User: What is the target, and where does the binder sit on it?

Target: MSGNDQEFINEFLQLFIKNNREYLKEMNQAFELKNWAQVKFCAHKIKPSIMVIHAEALNQPILDLNEFAGKQENLEKIPSLMGLLNTKLPVIFNALKDEIK

Starting binder: MEELFEELLEAFAEMFSEDDAEEVKEDVRASMNNAKSPRLKNFYAQFLDFLYSEEGATYDRFMRFFSSADALSVMIAFAEAIDRVYKRVGLN

Predicted complex (target, then binder):
Amino acid sequence: MSGNDQEFINEFLQLFIKNNREYLKEMNQAFELKNWAQVKFCAHKIKPSIMVIHAEALNQPILDLNEFAGKQENLEKIPSLMGLLNTKLPVIFNALKDEIK
Amino acid sequence: MEELFEELLEAFAEMFSEDDAEEVKEDVRASMNNAKSPRLKNFYAQFLDFLYSEEGATYDRFMRFFSSADALSVMIAFAEAIDRVYKRVGLN
């Protein structure tokens, strides 16, 4: 892999990680404020990234979070869904960051 | 490695076939605008043009796009990085 290819891939990963970290942060802030419309929006923005990284254990949780916040149904289940995302996603993002050099 | 690459391509194809196709286009446009290097901007511009093409979203469509030089390089590097991450942290 040439140095130009590595720089290109590094920037791709940096942007991928940055965008998803920002949405996760925004989703947590929205959750604390019970801003369900914003929780739905952030979950929707993270969903493609979960599919791309093939994090199968998070596929249904992100869909449920989007649906429950959007319809404002099953809101009692949202804290556990947020907990799962907050446990798994930062580990994945940190590990992806280590691939950047 | 071919298995992880094919799994990644299938994930992309499923993502595009969801009801959220227009929002995927918006996300790609934002990534294009935020990318700093001309090469990454061009990659996202090509991806955006592909998403607006008249062809339906299928596995074959994504295979054709990701056969281009830069798209293939991104896919291989991303698949390898994801594979190493899962082996390192044990995530499903």
């Amino acid at each position: 892999m040439s140095g130009n290819d590595q720089e290109f891939i590094n920037e791709f990963l940096q942007l991928f990680i940055k965008n998803n970290r920002e949405y996760l942060k925004e989703m947590n802030q929205a959750f604390e404020l019970k801003n369900w419309a914003q929780v739905k929006f952030c979950a929707h923005k993270i969903k493609p990234s979960i599919m791309v990284i093939h994090a199968e254990a998070l596929n249904q949780p992100i869909l449920d979070l989007n649906e429950f916040a959007g319809k404002q149904e099953n809101l009692e289940k949202i804290p556990s869904l947020m907990g799962l995302l907050n446990t798994k996603l930062p580990v994945i993002f940190n590990a992806l960051k280590d691939e950047i050099k | 490695m071919e298995e992880l690459f094919e799994e990644l391509l299938e994930a992309f194809a499923e993502m595009f076939s969801e009801d959220d196709a227009e929002e995927v286009k918006e996300d790609v446009r934002a990534s294009m605008n935020n990318a700093k290097s001309p090469r990454l901007k061009n990659f996202y511009a090509q991806f955006l043009d592909f998403l607006y093409s008249e062809e339906g979203a299928t596995y074959d469509r994504f295979m054709r796009f990701f056969s281009s030089a830069d798209a293939l390089s991104v896919m291989i590097a991303f698949a390898e990085a994801i594979d190493r991450v899962y082996k390192r942290v044990g995530l499903n």

Advisor: The target is an HPt domain-containing protein from a Crocinitomicaceae bacterium, and the binder is a 92-residue minibinder. The site is mostly helical. Target F8, I9, F12, L13, F16, V52 and I53 form a hydrophobic surface, bordered by acidic D5, E11 and E99 and by polar H44, K45 and K47.

All structures and binding effects here are a model's predictions, not measurements. Each round compares a binder variant with the parent, the best design so far.

User: If Y86R were the only difference from the starting binder, would binding remain the same?

Advisor: No, it is predicted to increase, so this variant becomes the parent. In binder helix 5, Y86 hydrogen-bonds to the backbone of target H54, in a loop. R86 rests against H54 instead, and binder L91 gains contact with target A55. A flexible side chain may let this end of the binder settle more closely.

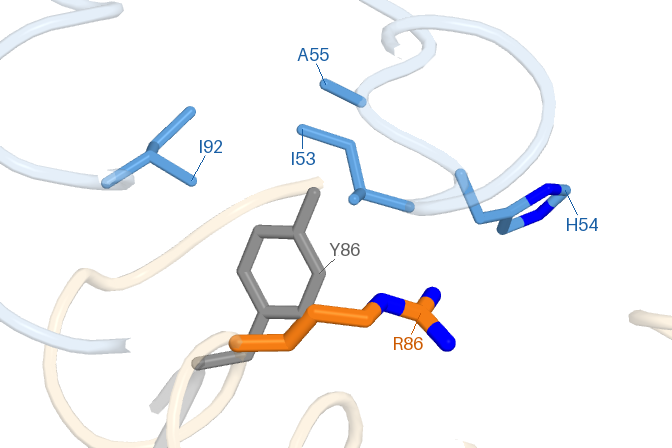
Y86R near target I53, H54, A55 and I92, with the old side chain gray, the new one orange and target residues blue. In every panel, a dashed line is a polar contact in that particular model; the text follows the consensus of the predictions, so the two can differ.

User: Is it correct to say that D70I outperforms the parent?

Advisor: No, it is predicted to underperform badly. Binder D70, in helix 5, only grazes target F8, and with isoleucine the model cannot place the binder reliably. A hydrophobic residue beside phenylalanine looks reasonable, so that light contact does not explain the loss.

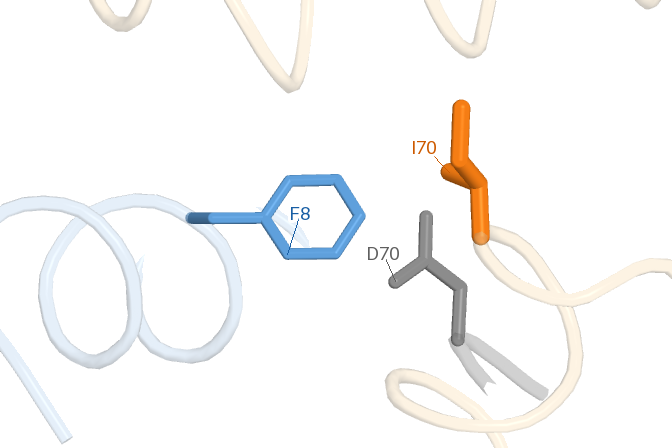
D70I beside target F8.

User: Does D70V undermine what the parent already does well?

Advisor: Yes, predicted binding falls sharply, and again no dependable complex emerges. Valine and isoleucine are both hydrophobic and branched near the backbone. Their shared result suggests that aspartate's polarity or shape supports the local structure, so the parent keeps D70.

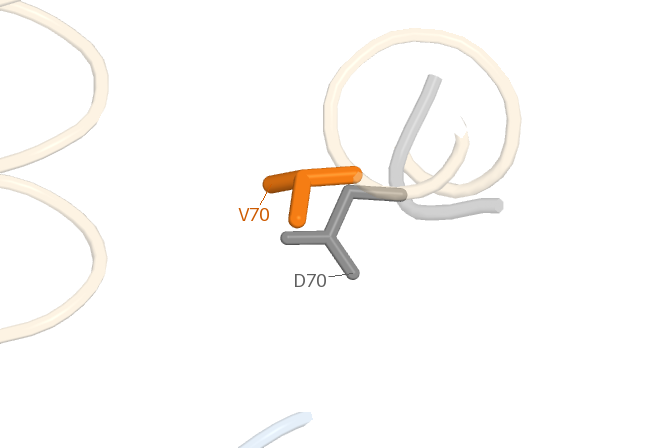
D70V, with no target residue close enough to be drawn.

User: If A35R were adopted, would it be worth keeping?

Advisor: No, computed binding declines steeply. Binder A35 lies in a loop, brushing target E11 and L15. Arginine could in principle pair with E11, but the variant's placement is uncertain. Its bulk may disturb the loop, where binder K36 and S37 already hydrogen-bond to E11.

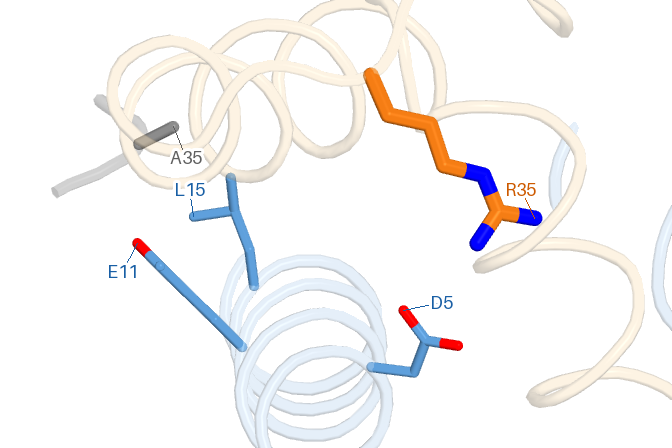
A35R overlaid on the parent's pose, with target D5, E11 and L15.

User: Could E23Q/R39E weaken the interaction?

Advisor: Yes, the prediction is a large weakening. Binder E23, in helix 2, hydrogen-bonds to target H44. Binder R39, in helix 3, lies against target D5 and F8 and forms a salt bridge with D5. The variant has no trustworthy binding geometry. Glutamate facing D5 could turn attraction into repulsion, but this round cannot separate the two mutations.

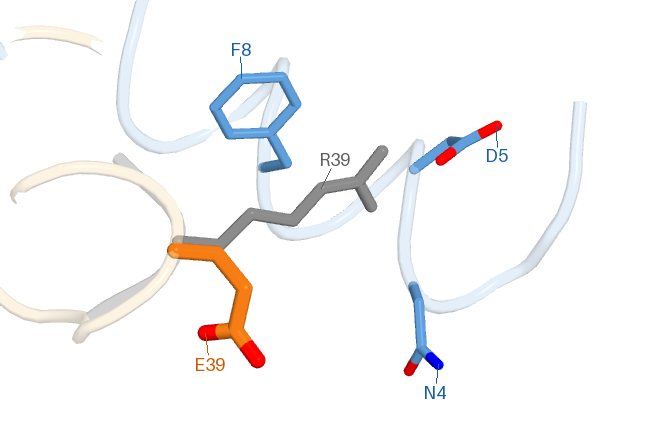
R39E overlaid on the parent's pose, with target N4, D5 and F8.

User: How would R39L change the binder's engagement with the target?

Advisor: It weakens predicted engagement and leaves the binding mode unresolved. Leucine could still cover target F8, but cannot form a salt bridge with target D5. Both variants lacking R39 do worse, which suggests its positive charge and reach matter. R39 stays.

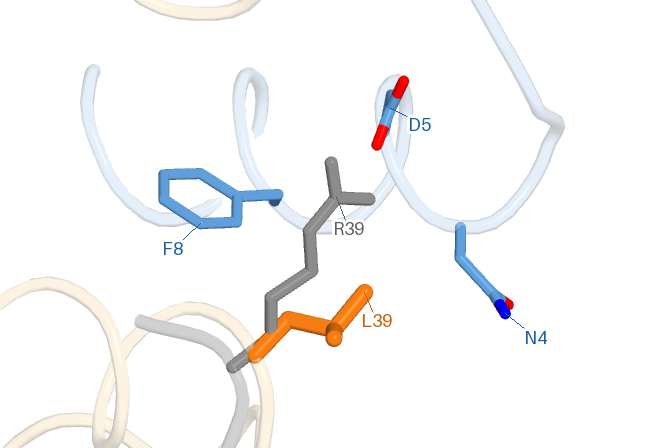
R39L near target N4, D5 and F8.

User: If A11V were the only difference from the parent, would binding remain the same?

Advisor: Yes, it is expected to stay about the same. Binder A11, in helix 1, just reaches target M51 and V52, and valine packs against both. The extra hydrophobic contact fits but brings no clear benefit, so the parent is unchanged.

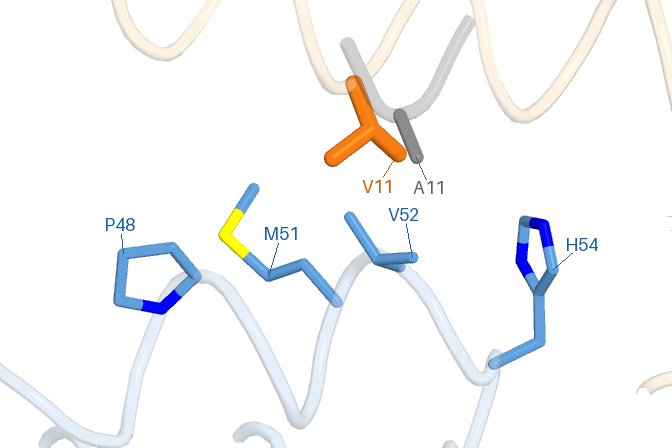
A11V near target P48, M51, V52 and H54.

User: Is it correct to say that V74L outperforms the parent?

Advisor: Correct, it does in the prediction, and it is carried forward. Binder V74, in helix 5, contacts target F8 and F12. Leucine keeps both and adds target I9. Its extra length probably fills this hydrophobic patch better, and leucine also suits a helix better than valine.

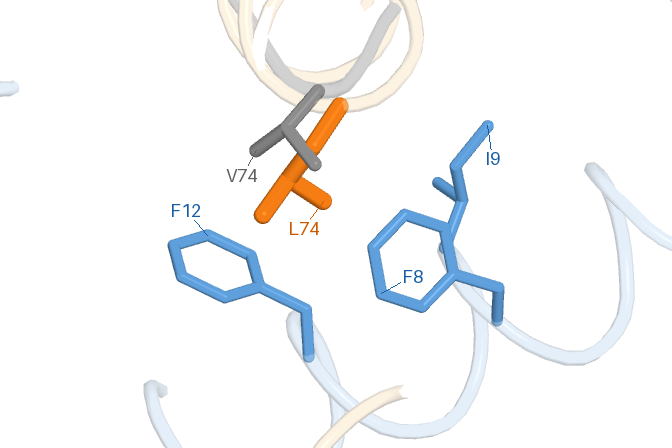
V74L with target F8, I9 and F12.

User: Does E7N undermine what the parent does well?

Advisor: No, its predicted binding keeps pace. Binder E7, in helix 1, rests on target H54, which the shorter asparagine hardly reaches. Elsewhere, binder A11 contacts target M51, binder E23 forms a salt bridge with target K45, and binder R86 hydrogen-bonds to the backbone of target I53. These shifts may offset one another, and E7 is retained.

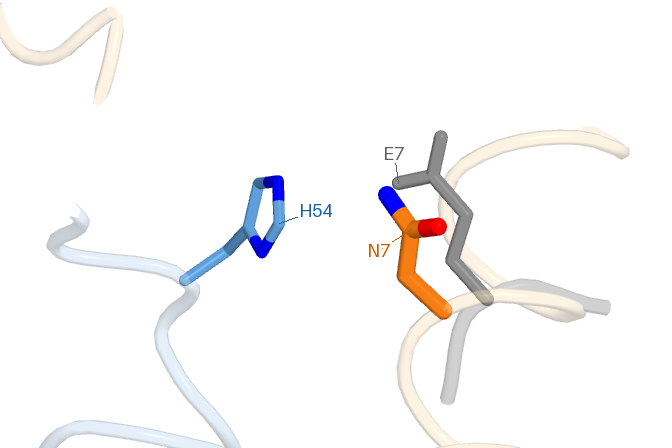
E7N beside target H54.

User: If D20T/R86L were adopted, would it be worth keeping?

Advisor: No, modelled binding declines. Binder D20, in a loop, forms a salt bridge with target K47, whereas threonine sits against target H44. Leucine at binder position 86 still contacts target H54. Binder L4 also gains contact with H54, and binder E23 gains a backbone hydrogen bond with target K45. The lost salt bridge is a plausible cost, though either mutation could be responsible.

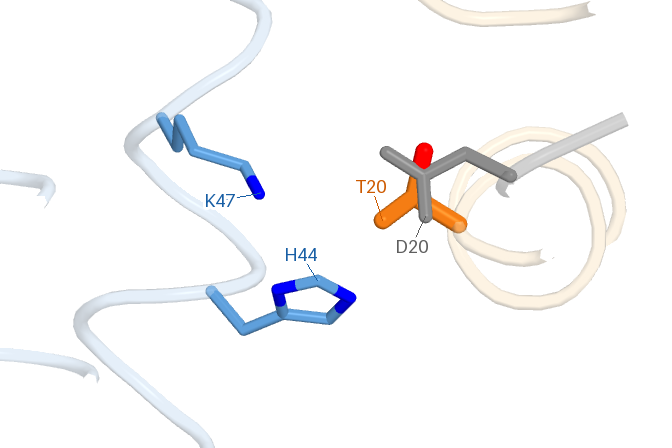
D20T near target H44 and K47.

User: Could M15I weaken the interaction?

Advisor: That is unlikely, as it is predicted to strengthen it, and it joins the parent. Binder M15, in helix 1, contacts target P48 and V52, while isoleucine contacts P48 and M51. In helix 2, binder D27 now packs against target K45, and binder S31 hydrogen-bonds to target N19. The compact, less flexible side chain may seat the binder better along this edge.

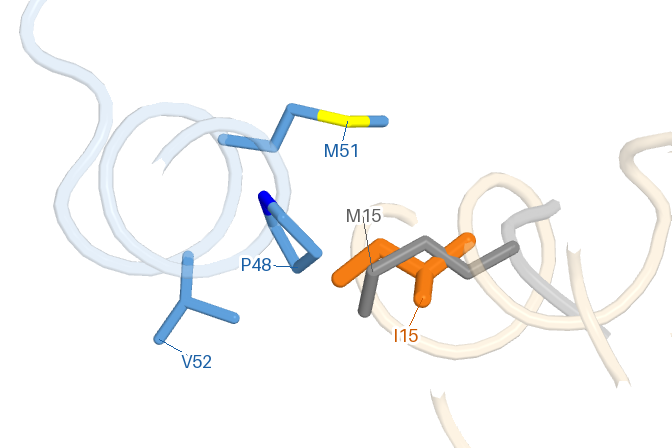
M15I with target P48, M51 and V52.

User: How would A11I/I82F change engagement with the target?

Advisor: It greatly weakens predicted engagement. Binder A11 skims target M51, V52 and H54, and isoleucine presses on the first two. Binder I82, in helix 5, contacts target V52 and I53, and phenylalanine adds target F16 and L96. Binder F12 also reaches target V52.

However, binder F78 loses target F16, and the bonds from binder D20 to target K47 and binder S31 to target N19 disappear. Added bulk may displace existing contacts, though neither mutation can be blamed individually.

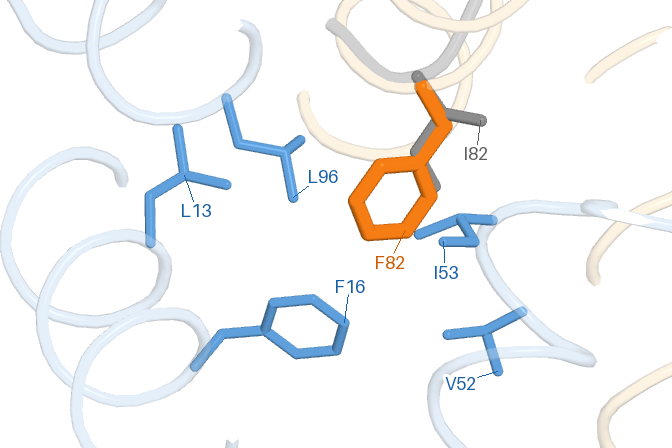
I82F with target L13, F16, V52, I53 and L96.

User: If I82V were the only difference from the parent, would binding remain the same?

Advisor: No, it is predicted to decrease. The shorter valine keeps target I53 but loses target V52. Binder F12 gains contact with V52, while binder S31 loses its hydrogen bond to target N19. Isoleucine seems the best fit of the sizes tried, and it stays.

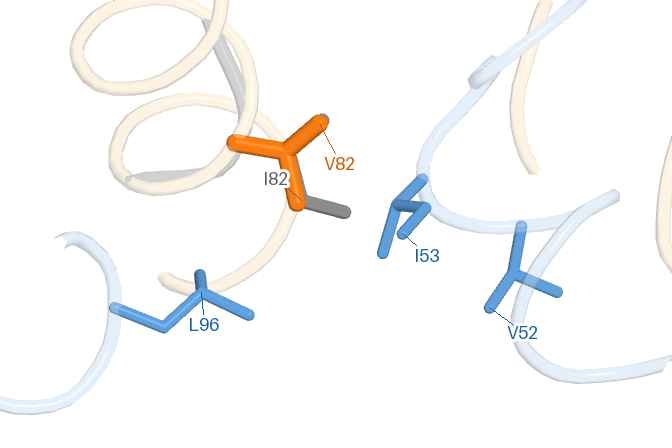
I82V near target V52, I53 and L96.

User: Is it correct to say that S31N/A81V outperforms the parent?

Advisor: Correct, its computed binding is better, and both mutations are kept. Asparagine at binder position 31 preserves serine's hydrogen bond to target N19. In helix 5, binder A81 contacts only target E99, while valine also reaches target L13. That hydrophobic contact may help, but the gain belongs to the pair.

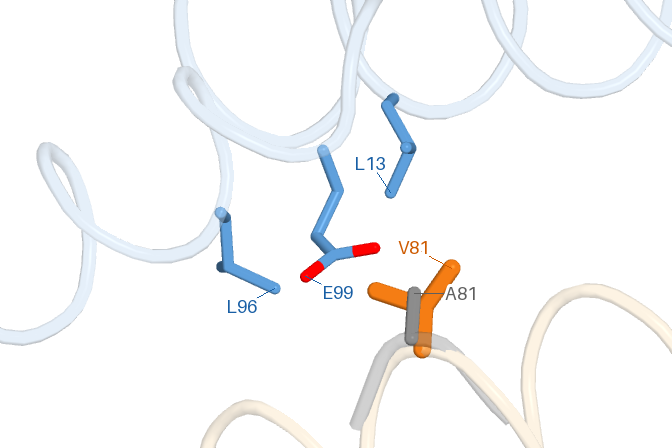
A81V with target L13, L96 and E99.

User: Does L9I/A77L undermine what the parent does well?

Advisor: No, it is predicted to build on it, and this variant becomes the parent. Binder position 9, in helix 1, makes no lasting target contact as either leucine or isoleucine. Binder A77, in helix 5, touches target I9, and leucine extends the contact to target D5. Broader coverage could explain the gain, but L9I might contribute through the binder's own packing.

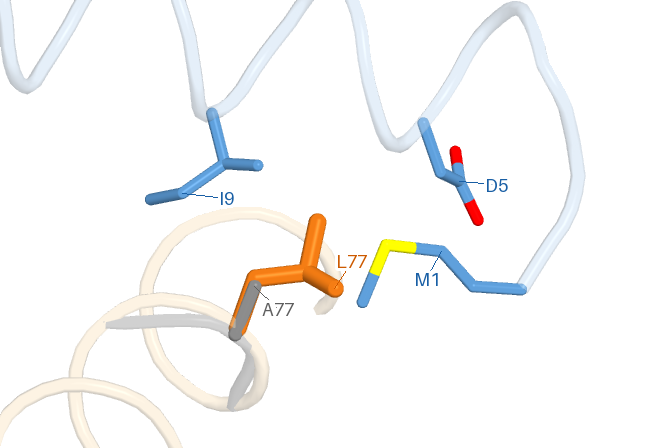
A77L with target M1, D5 and I9.

User: If F78I were adopted, would it be worth keeping?

Advisor: No, predicted binding drops heavily. Binder F78, in helix 5, spans target F12, L13, F16 and V52. Isoleucine keeps only F12 of these and contacts target F8 and I9 instead.

The surrounding interface shifts too. Binder V81, I82 and R86 gain target I9, V52 and H54 respectively, while binder Y44, D70 and L74 lose target F12, F8 and I9. The aromatic ring probably fills a central space that isoleucine cannot.

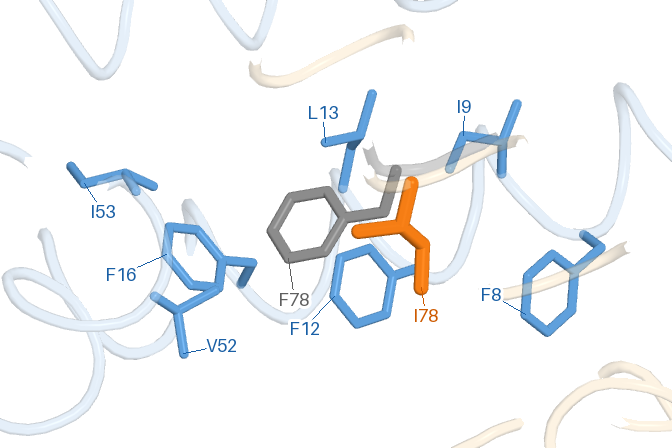
F78I with target F8, I9, F12, L13, F16, V52 and I53.

User: Could F47R/S68T weaken the interaction?

Advisor: Yes, it is predicted to weaken it severely, with no well-defined complex. Neither binder F47, in helix 3, nor binder S68, in a loop, consistently touches the target, so contacts do not explain this. Replacing an aromatic residue with a charged one may disrupt the binder's fold, but S68T could also contribute.

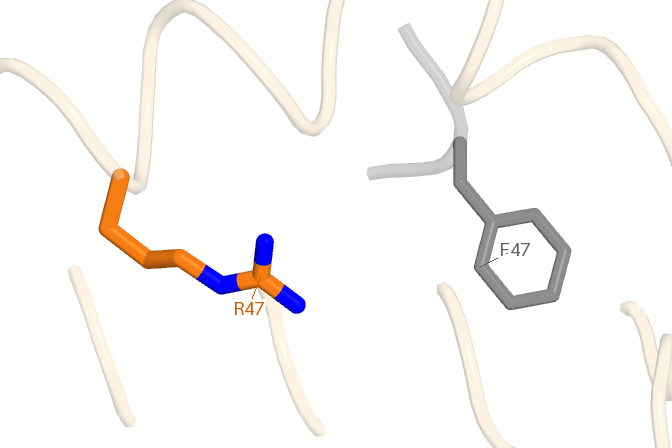
F47R overlaid on the parent's pose, with no target residue close enough to be drawn.

User: Which design is best overall?

Advisor: The one carrying L9I/M15I/S31N/V74L/A77L/A81V/Y86R. It is predicted to bind far better than the starting binder, with a confidently modelled interface.

Best binder: MEELFEELIEAFAEIFSEDDAEEVKEDVRANMNNAKSPRLKNFYAQFLDFLYSEEGATYDRFMRFFSSADALSLMILFAEVIDRVRKRVGLN

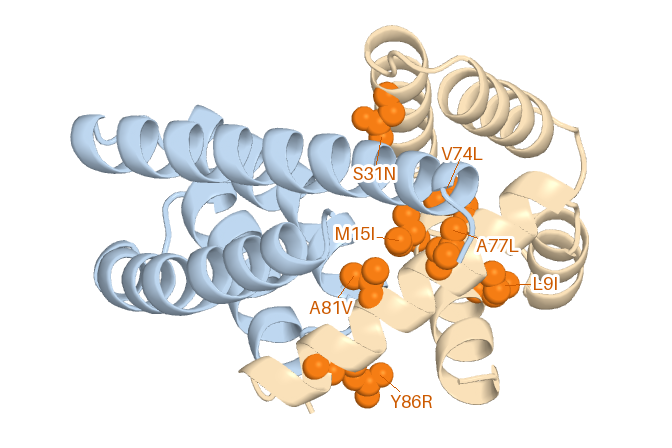
The final complex, with the target pale blue, the binder pale orange and side chains that differ from the start as orange spheres.

User: What does this target want from a binder?

Advisor: The predictions favor closely fitted hydrophobic side chains at the center. Binder F78 supplies an aromatic ring against target F12, L13, F16 and V52, while binder L40, F43 and Y44 cover target F8 and F12 between them. Medium aliphatic residues suit binder positions 74, 82 and 15: leucine on target F8, I9 and F12, isoleucine on target I53, and isoleucine on target P48 and M51. Binder L77 and V81 extend this surface, though each arrives with a second mutation.

At the rim, they favor complementary polar groups, with the clearest support for binder R39 against target D5. Binder S37, N31 and E23 hydrogen-bond to target E11, N19 and H44 respectively. Binder E18 and D27 pair with target K47 and K45, and binder R84 and R88 with target E99. Arginine also does better than tyrosine at binder position 86.

They argue against shrinking binder F78 or I82, removing R39's positive charge, putting branched hydrophobic residues at position 70, or placing arginine at position 35. Adding bulk at binder positions 11 and 82 together also fares poorly, and even residues away from the interface need care, as F47R/S68T suggests.